# Mutating a nanobody against ribosome hibernation promoting factor

The target is ribosome hibernation promoting factor from Bacteroidales.

Target sequence: MELTIQSVNFDATEQLKAFAEKKVKKLERFSDDIIQAEVILKVIKPDAASNKDAAVKLLLKHGEAYANKKADTFEEAIDLCTMAIEKQIMKTKSKKERQTTKN

Starting nanobody, numbered sequentially along the chain: EVQLVESGGGLVQPGGSLRLSCAASGVTSSNNLMGWFRQAPGKGREFVATHPNFGGRYRTNYADSVKGRFTISRDNAGNSVYLQMNSLRAEDTAVYYCLFWEFATPGNPKSYTYWGQGTQVTVSS

Structure prediction before any mutation:
């Protein structure tokens, strides 16, 4: 799986980039069909609560997955994204298995 | 907005070759992924090949069914992607779709995926 990480209007630390990479790469435990991932990290409304925005987009051999979450920290937002994407991966696998089994 | 123009499909005998082309216009970022998916009648869309271009490092990826027969390449200046298809087989018959995924950048936080209208490849005696 190839992965890009983009921070918008702030400088992500190497520790944050490593956290994002580790969390997103763990999605390979649920699917070996992941081709490319993109992580987009953004601060919204600097003075607001839950102003850390993370978006994660995947390209798979047979589909796509996407989540966008806001939280008090980027680490939490990324965790929420990977949890949501895991559910999408599992749902897509169930549909694919039914299609290939019956044809 | 990115626009894709595909060409190169056609009818070919088993063992023959075709070269698919896809030109992307309206590109605003050098950080992108181009590639090819295909869809045979009665089947879902399936991965063929991808060619990302970011950070001067890129890794081509191929579906196992096409490795050694198909080669993906890109034109650095034109944001064009090509698929050289050799040793074609009946099971390669499908509509081939160009993929363009424009990654977010510091100046443009949105990421967009674009698909071409498809080009028919038919491998038949």
């Amino acid at each position: 799986m190839e992965l890009t990480i983009q921070s918008v209007n702030f400088d992500a630390t190497e520790q944050l980039k490593a956290f994002a990479e580790k969390k997103v790469k763990k999605l390979e435990r649920f699917s070996d069909d992941i081709i490319q991932a993109e992580v987009i990290l953004k601060v919204i409304k600097p003075d607001a609560a839950s102003n850390k925005d993370a978006a994660v987009k995947l390209l798979l051999k047979h589909g796509e997955a996407y989540a966008n979450k806001k939280a008090d920290t980027f680490e939490e937002a990324i965790d929420l994204c990977t949890m949501a994407i895991e559910k999408q991966i599992m749902k897509t696998k169930s549909k694919k298995e039914r299609q290939t089994t019956k044809n | 907005e990115v626009q894709l123009v595909e060409s190169g499909g056609g009818l070919v005998q088993p063992g023959g070759s075709l070269r698919l082309s896809c030109a992307a216009s309206g590109v605003t970022s050098s950080n992108n992924l181009m590639g090819w998916f295909r869809q045979a009648p009665g089947k879902g869309r399936e991965f063929v090949a991808t060619h990302p271009n970011f950070g001067g490092r890129y890794r081509t990826n191929y579906a196992d069914s096409v490795k050694g027969r198909f080669t993906i390449s890109r034109d650095n200046a034109g944001n064009s992607v090509y698929l050289q298809m050799n040793s074609l087989r009946a099971e390669d018959t499908a509509v081939y779709y160009c993929l363009f995924w424009e990654f977010a950048t510091p100046g443009n936080p949105k990421s967009y995926t674009y698909w071409g209208q498809g080009t028919q490849v038919t491998v038949s005696s």

All structures here are computed models, and the binding outcomes drawn from them are predictions rather than measurements.

## P106R

In the starting nanobody, our first baseline, CDR3 residue P106 rests against target Q6. Arginine here is predicted to bind more tightly. R106 contacts target V8 and forms a salt bridge with target D11, while binder G107 gains a backbone hydrogen bond to V8. Charge pairing and release from proline's rigidity may both help. P106R joins the baseline.

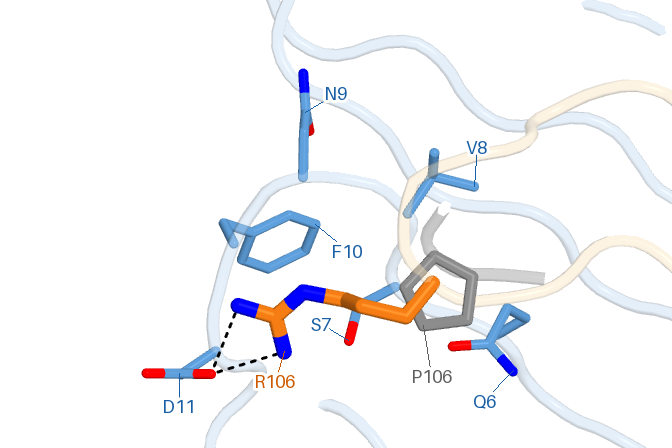
P106R near target Q6, V8 and D11, with the old side chain gray, the new one orange and target residues blue. Here and below, any dashes link polar atoms that lie close in one sampled model; some don't hold up in repeat predictions, and the text doesn't count them.

## G107L, N108S, P109L, S111D

In CDR3, G107, N108 and P109 lie around target V8, and S111 hydrogen-bonds to target E38. The mutant is computed to be strongly unfavorable. Position 107 loses its backbone bond, and D111 pairs with target K57 but sits close to E38. Repulsion between those acids plausibly contributes.

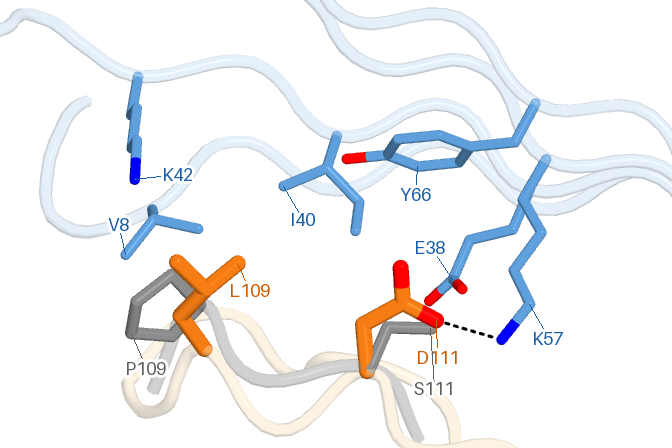
S111D and P109L beside target V8, E38 and K57.

## F54H, T105I, G107Q, S111F

F54 in CDR2 leans on target T4, T105 grazes target Q6 and V8, and G107 and S111 bond to V8 and E38 respectively. By the model, this mutant is much less likely to bind. It cannot be placed reliably, so the cause is uncertain, though phenylalanine cannot reproduce serine's side-chain hydrogen bond.

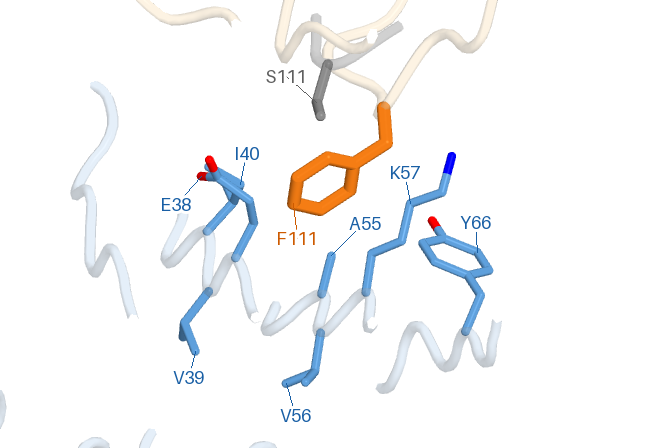
S111F among target E38, I40, K57 and Y66.

## W101L, F103V, R106L, P109Y

W101 in CDR3 spans target strand residues Q36, A37, E38, K57 and L59, hydrogen-bonding to E38. Binder F103 also covers Q36 and E38, while R106 and P109 meet target V8. Predicted binding is far weaker, with no dependable complex. Shrinking both aromatics and removing the charge that pairs with target D11 are likely costs.

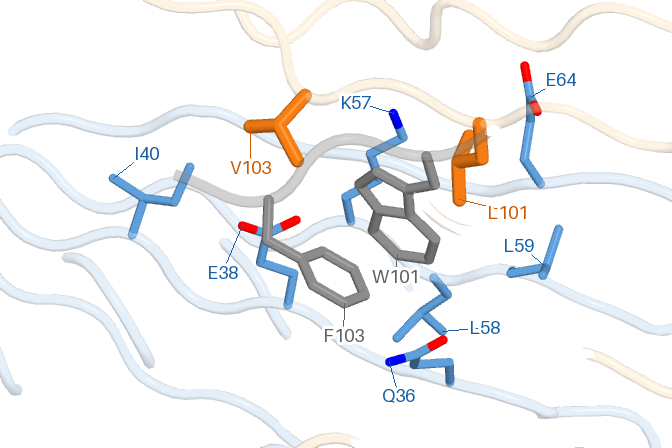
W101L and F103V facing target Q36, E38, K57 and L59.

## T50L, W101S, R106T, N108R

Binder T50 skims target I35 and L59, and N108 skims V8; W101 covers the target's strands and R106 pairs with its D11. This set is computed to be very unfavorable. The nanobody shifts, and framework F47 loses its hold on target K61. R108 finds a salt bridge with target D53, apparently too little to replace the tryptophan's packing and the original bridge.

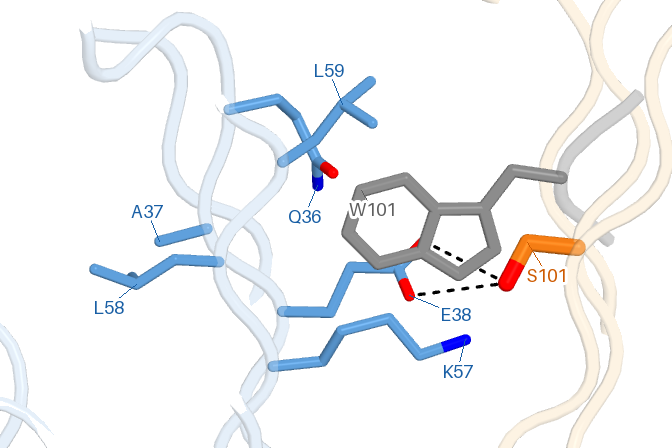
W101S opposite target Q36, E38, K57 and L59.

## R59A, R106S, P109I, T113K

Binder R59 lightly touches target E2, R106 and P109 contact target V8, and T113 hydrogen-bonds to target K57. Binding becomes much less likely in the model, and no clear placement emerges. Serine cannot keep the salt bridge to target D11, and K113 might repel K57.

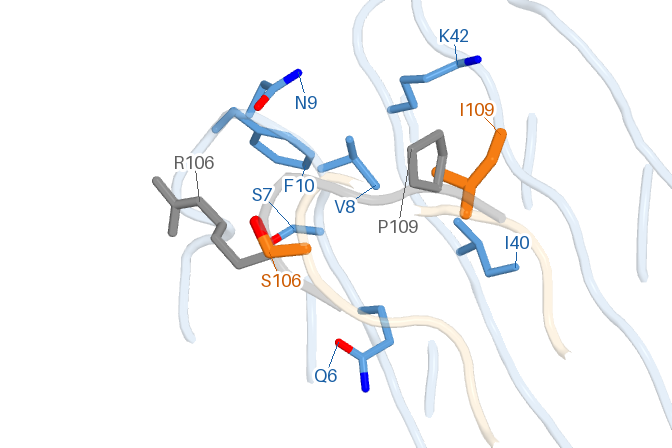
P109I and R106S around target V8, N9 and K42.

## R59G, F103Y, T105D, S111H

Binder R59 and T105 make only glancing contacts, whereas F103 lies on target Q36 and E38, and S111 bonds to E38. The mutant is predicted to bind more weakly. Y103 hydrogen-bonds to target Q36, and H111 to target K57 and Y66, but the bonds from position 111 to E38 and from G107 to V8 disappear. The new bonds seem not to repay those losses.

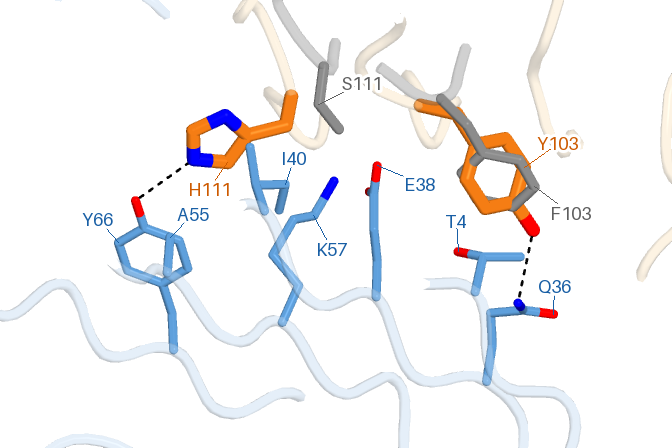
S111H and F103Y with target Q36, E38, K57 and Y66.

## F54Y, F103L, N108K, Y112S

Binder F54 sits on target T4 and F103 on target Q36 and E38; N108 and Y112 just reach target V8 and K57. The computed effect is strongly unfavorable. Without a trustworthy complex, losing the flat ring at 103 is only a suspect.

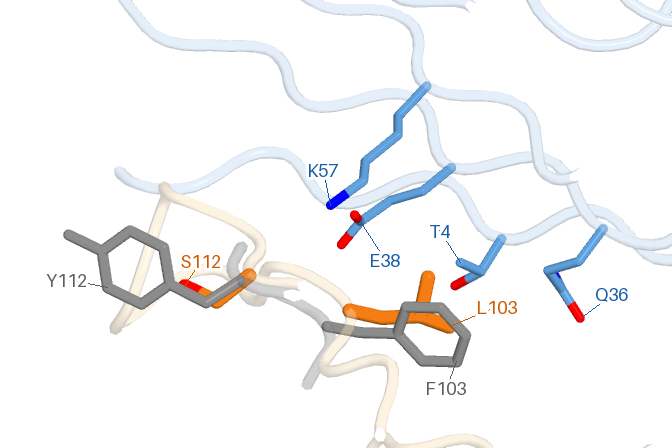
F103L and Y112S overlaid on the baseline pose, near target Q36, E38 and K57.

## T50I, W101L, P109E, T113Y

Binder T50 brushes target I35 and L59, W101 covers the strands, P109 meets target V8, and T113 bonds to target K57. Much weaker binding is predicted, with no settled orientation. Leucine lacks tryptophan's broad face and hydrogen-bond donor, though the other mutations could also matter.

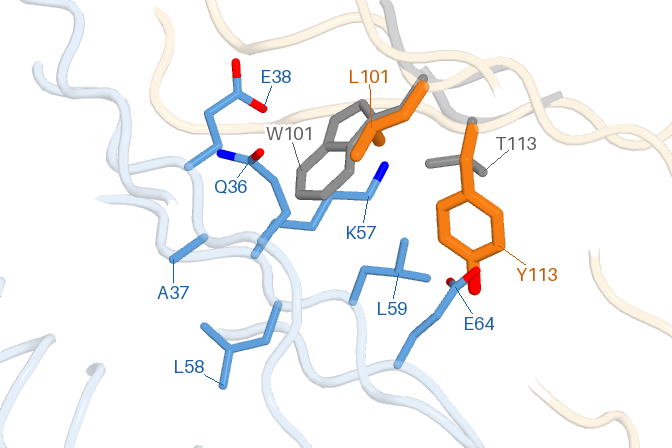
W101L and T113Y overlaid on the baseline pose, near target E38, K57 and L59.

## W101F

Only W101 changes here, the binder residue that lies across the strands and bonds to target E38. The model finds this mutant far less likely to bind and cannot position it with confidence. Because the mutation stands alone, it shows that simply staying aromatic is insufficient. Tryptophan's larger surface, its ring NH, or both are probably needed.

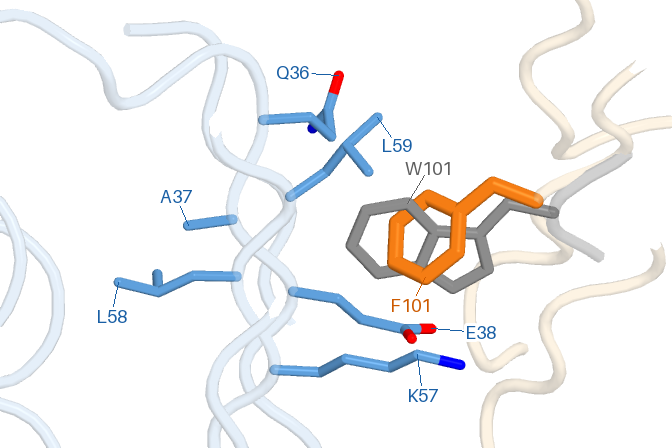
W101F overlaid on the baseline pose, against target Q36, E38, K57 and L59.

## P52G, R59G, A104E, S111G

Binder P52 has no stable contact, and R59 grazes target E2. A104 rests on target I40, and both its backbone and S111 bond to target E38. The combination is computed to be highly unfavorable. The nanobody moves, and positions 101, 104 and 111 all lose their bonds to E38. An acid introduced beside E38, plus flexible glycines, could explain this.

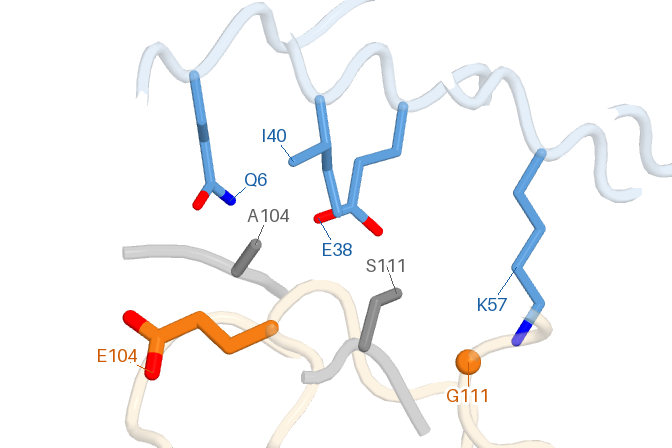
A104E and S111G near target E38, I40 and K57.

## P52V, N53I, T105S, G107R

P52 and N53 in CDR2 make no lasting target contact, T105 grazes target Q6 and V8, and G107 shares a backbone bond with V8. This mutant is predicted to bind more tightly, and all four mutations enter the baseline.

Position 107 loses its bond, which is evidently dispensable. Meanwhile, binder R106 bonds to the backbone of target F10, and binder L33 and F54 gain packing on target L59 and Q6. The new side chains hardly touch the target, so the benefit may come from reshaped loops.

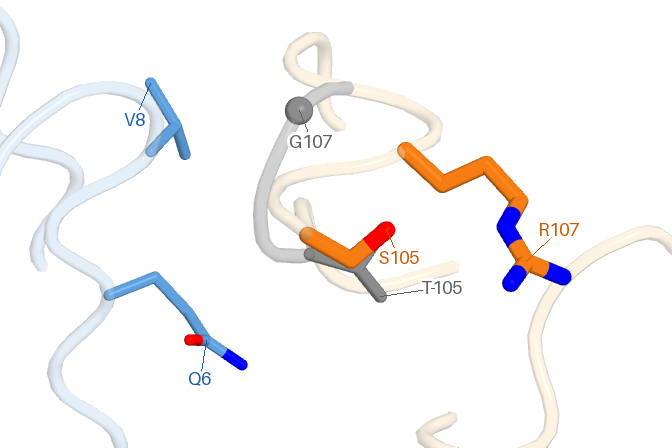
T105S and G107R beside target Q6 and V8.

## F54L, F103M, P109S, T113G

Binder F54 and F103 together cover target T4, Q6, Q36 and E38, while P109 meets target V8 and T113 bonds to target K57. Predicted binding weakens sharply. S109 still contacts V8, but L54 loses Q6, M103 loses T4, and G113 gives up the K57 bond. Those losses probably outweigh a new bond from binder W115 to target E64.

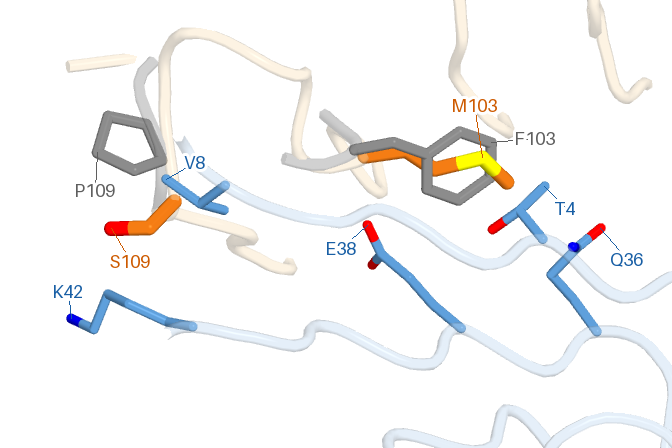
F103M and P109S with target V8, Q36, E38 and K42.

## R59F, S105A, P109R, Y112L

In this baseline, R59 forms a salt bridge with target E2. Binder P109 and, faintly, S105 touch target V8, while Y112 brushes target K57. By the model, binding is far less likely, and the geometry is unresolved. Removing E2's partner or bringing arginine near target K42 might be responsible.

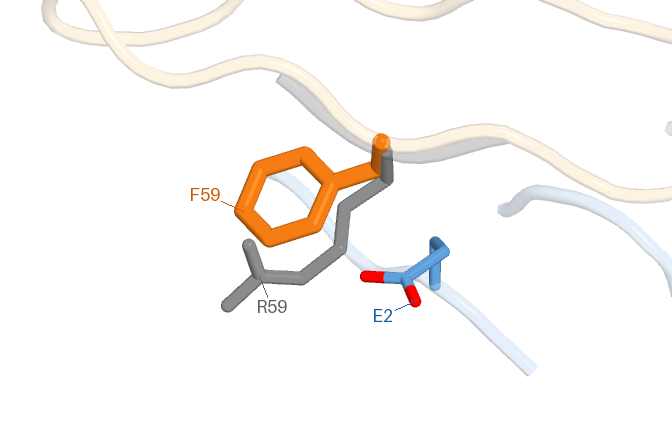
R59F overlaid on the baseline pose, next to target E2.

## T50I, F54G, S105A, T113N

Binder T50 and S105 touch the target only lightly, F54 covers target T4 and Q6, and T113 bonds to target K57. The set is computed to be unfavorable. I50 nestles against target I35 and N113 keeps the K57 bond, but G54 loses contact and R106 slips off target V8. The missing ring is a plausible cause.

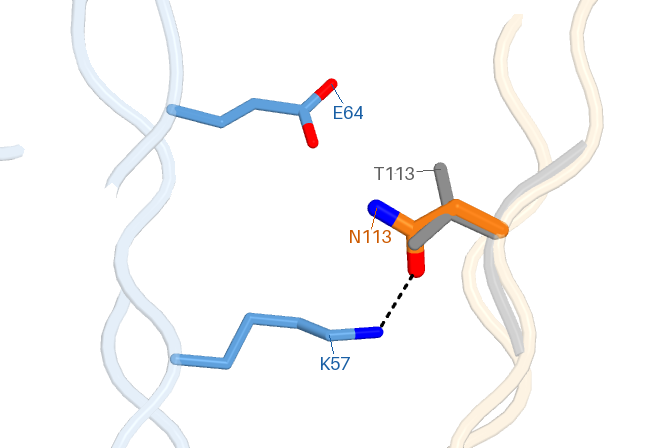
T113N near target K57 and E64.

## S29N, P109S, K110T, Y112Q

S29 in CDR1 and K110 in CDR3 have no consistent target contact; P109 sits on target V8, and Y112 skims target K57. Tighter binding is predicted, so all four mutations are kept.

S109 retains V8 and adds packing and a hydrogen bond to target K42. Binder R106 trades its V8 packing for a backbone bond with target N9, while F54 leaves target Q6. A small polar residue at 109 may help the loop settle, but P109S also appeared in an unfavorable set and cannot take sole credit.

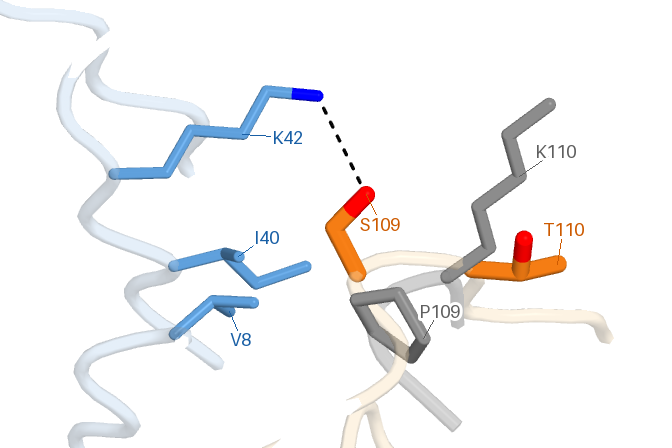
P109S and K110T beside target V8, I40 and K42.

## W101G, F103L, A104L, S105Y

Binder W101, F103 and A104 surround target E38, while S105 grazes target Q6 and V8. The mutant is predicted to bind much more weakly, and no credible complex forms. Removing the tryptophan side chain could be enough, judging from W101F.

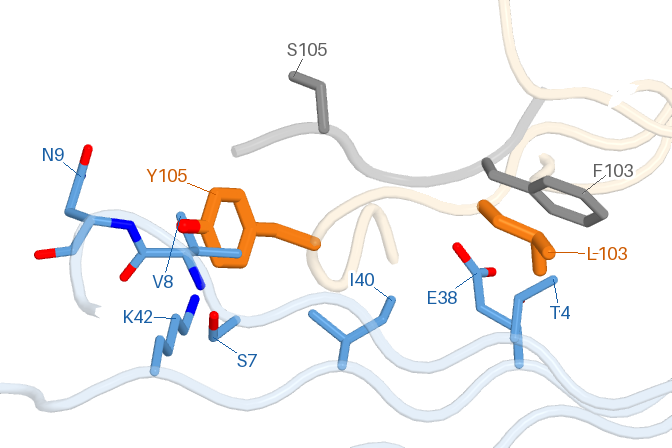
S105Y and F103L overlaid on the baseline pose, near target V8, E38 and I40.

## What this target wants from a binder

The best design carries S29N, P52V, N53I, T105S, P106R, G107R, P109S, K110T and Y112Q. Its interface is modeled with confidence, and it is predicted to bind much more tightly than the start.

Final sequence: EVQLVESGGGLVQPGGSLRLSCAASGVTNSNNLMGWFRQAPGKGREFVATHVIFGGRYRTNYADSVKGRFTISRDNAGNSVYLQMNSLRAEDTAVYYCLFWEFASRRNSTSQTYWGQGTQVTVSS

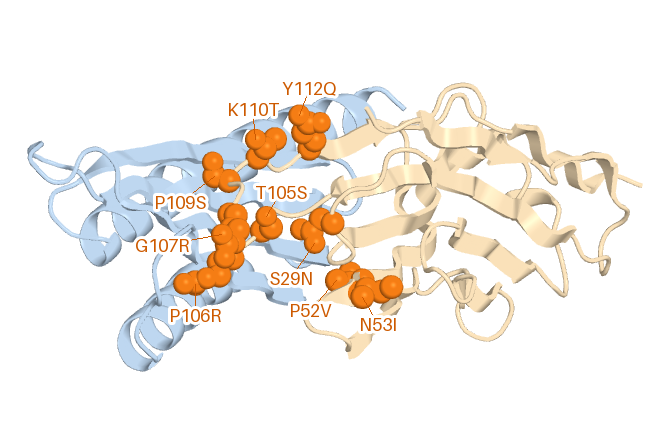
The final complex, with the target pale blue, the binder pale orange and the mutated side chains as orange spheres.

The predictions favor tryptophan at binder position 101, lying across the target's strands and bonding to its E38, and arginine at 106, pairing with target D11. Single mutations support both choices.

With less certainty, since these changed only in groups, they favor phenylalanines at 54 and 103, small residues at 104 and 111 bonding to target E38, and small polar residues at 109 and 113 for target K42 and K57. Binder R59 complements target E2. Binder L33, F37, F47 and L99 provide hydrophobic cover around target I35, L59 and K61, but were never varied.

The models argue most clearly against replacing W101, even with phenylalanine. More tentatively, they disfavor acids near target E38, positive charges near target K57, bulky residues at 111, and giving up aromatic packing for new bonds at the rim.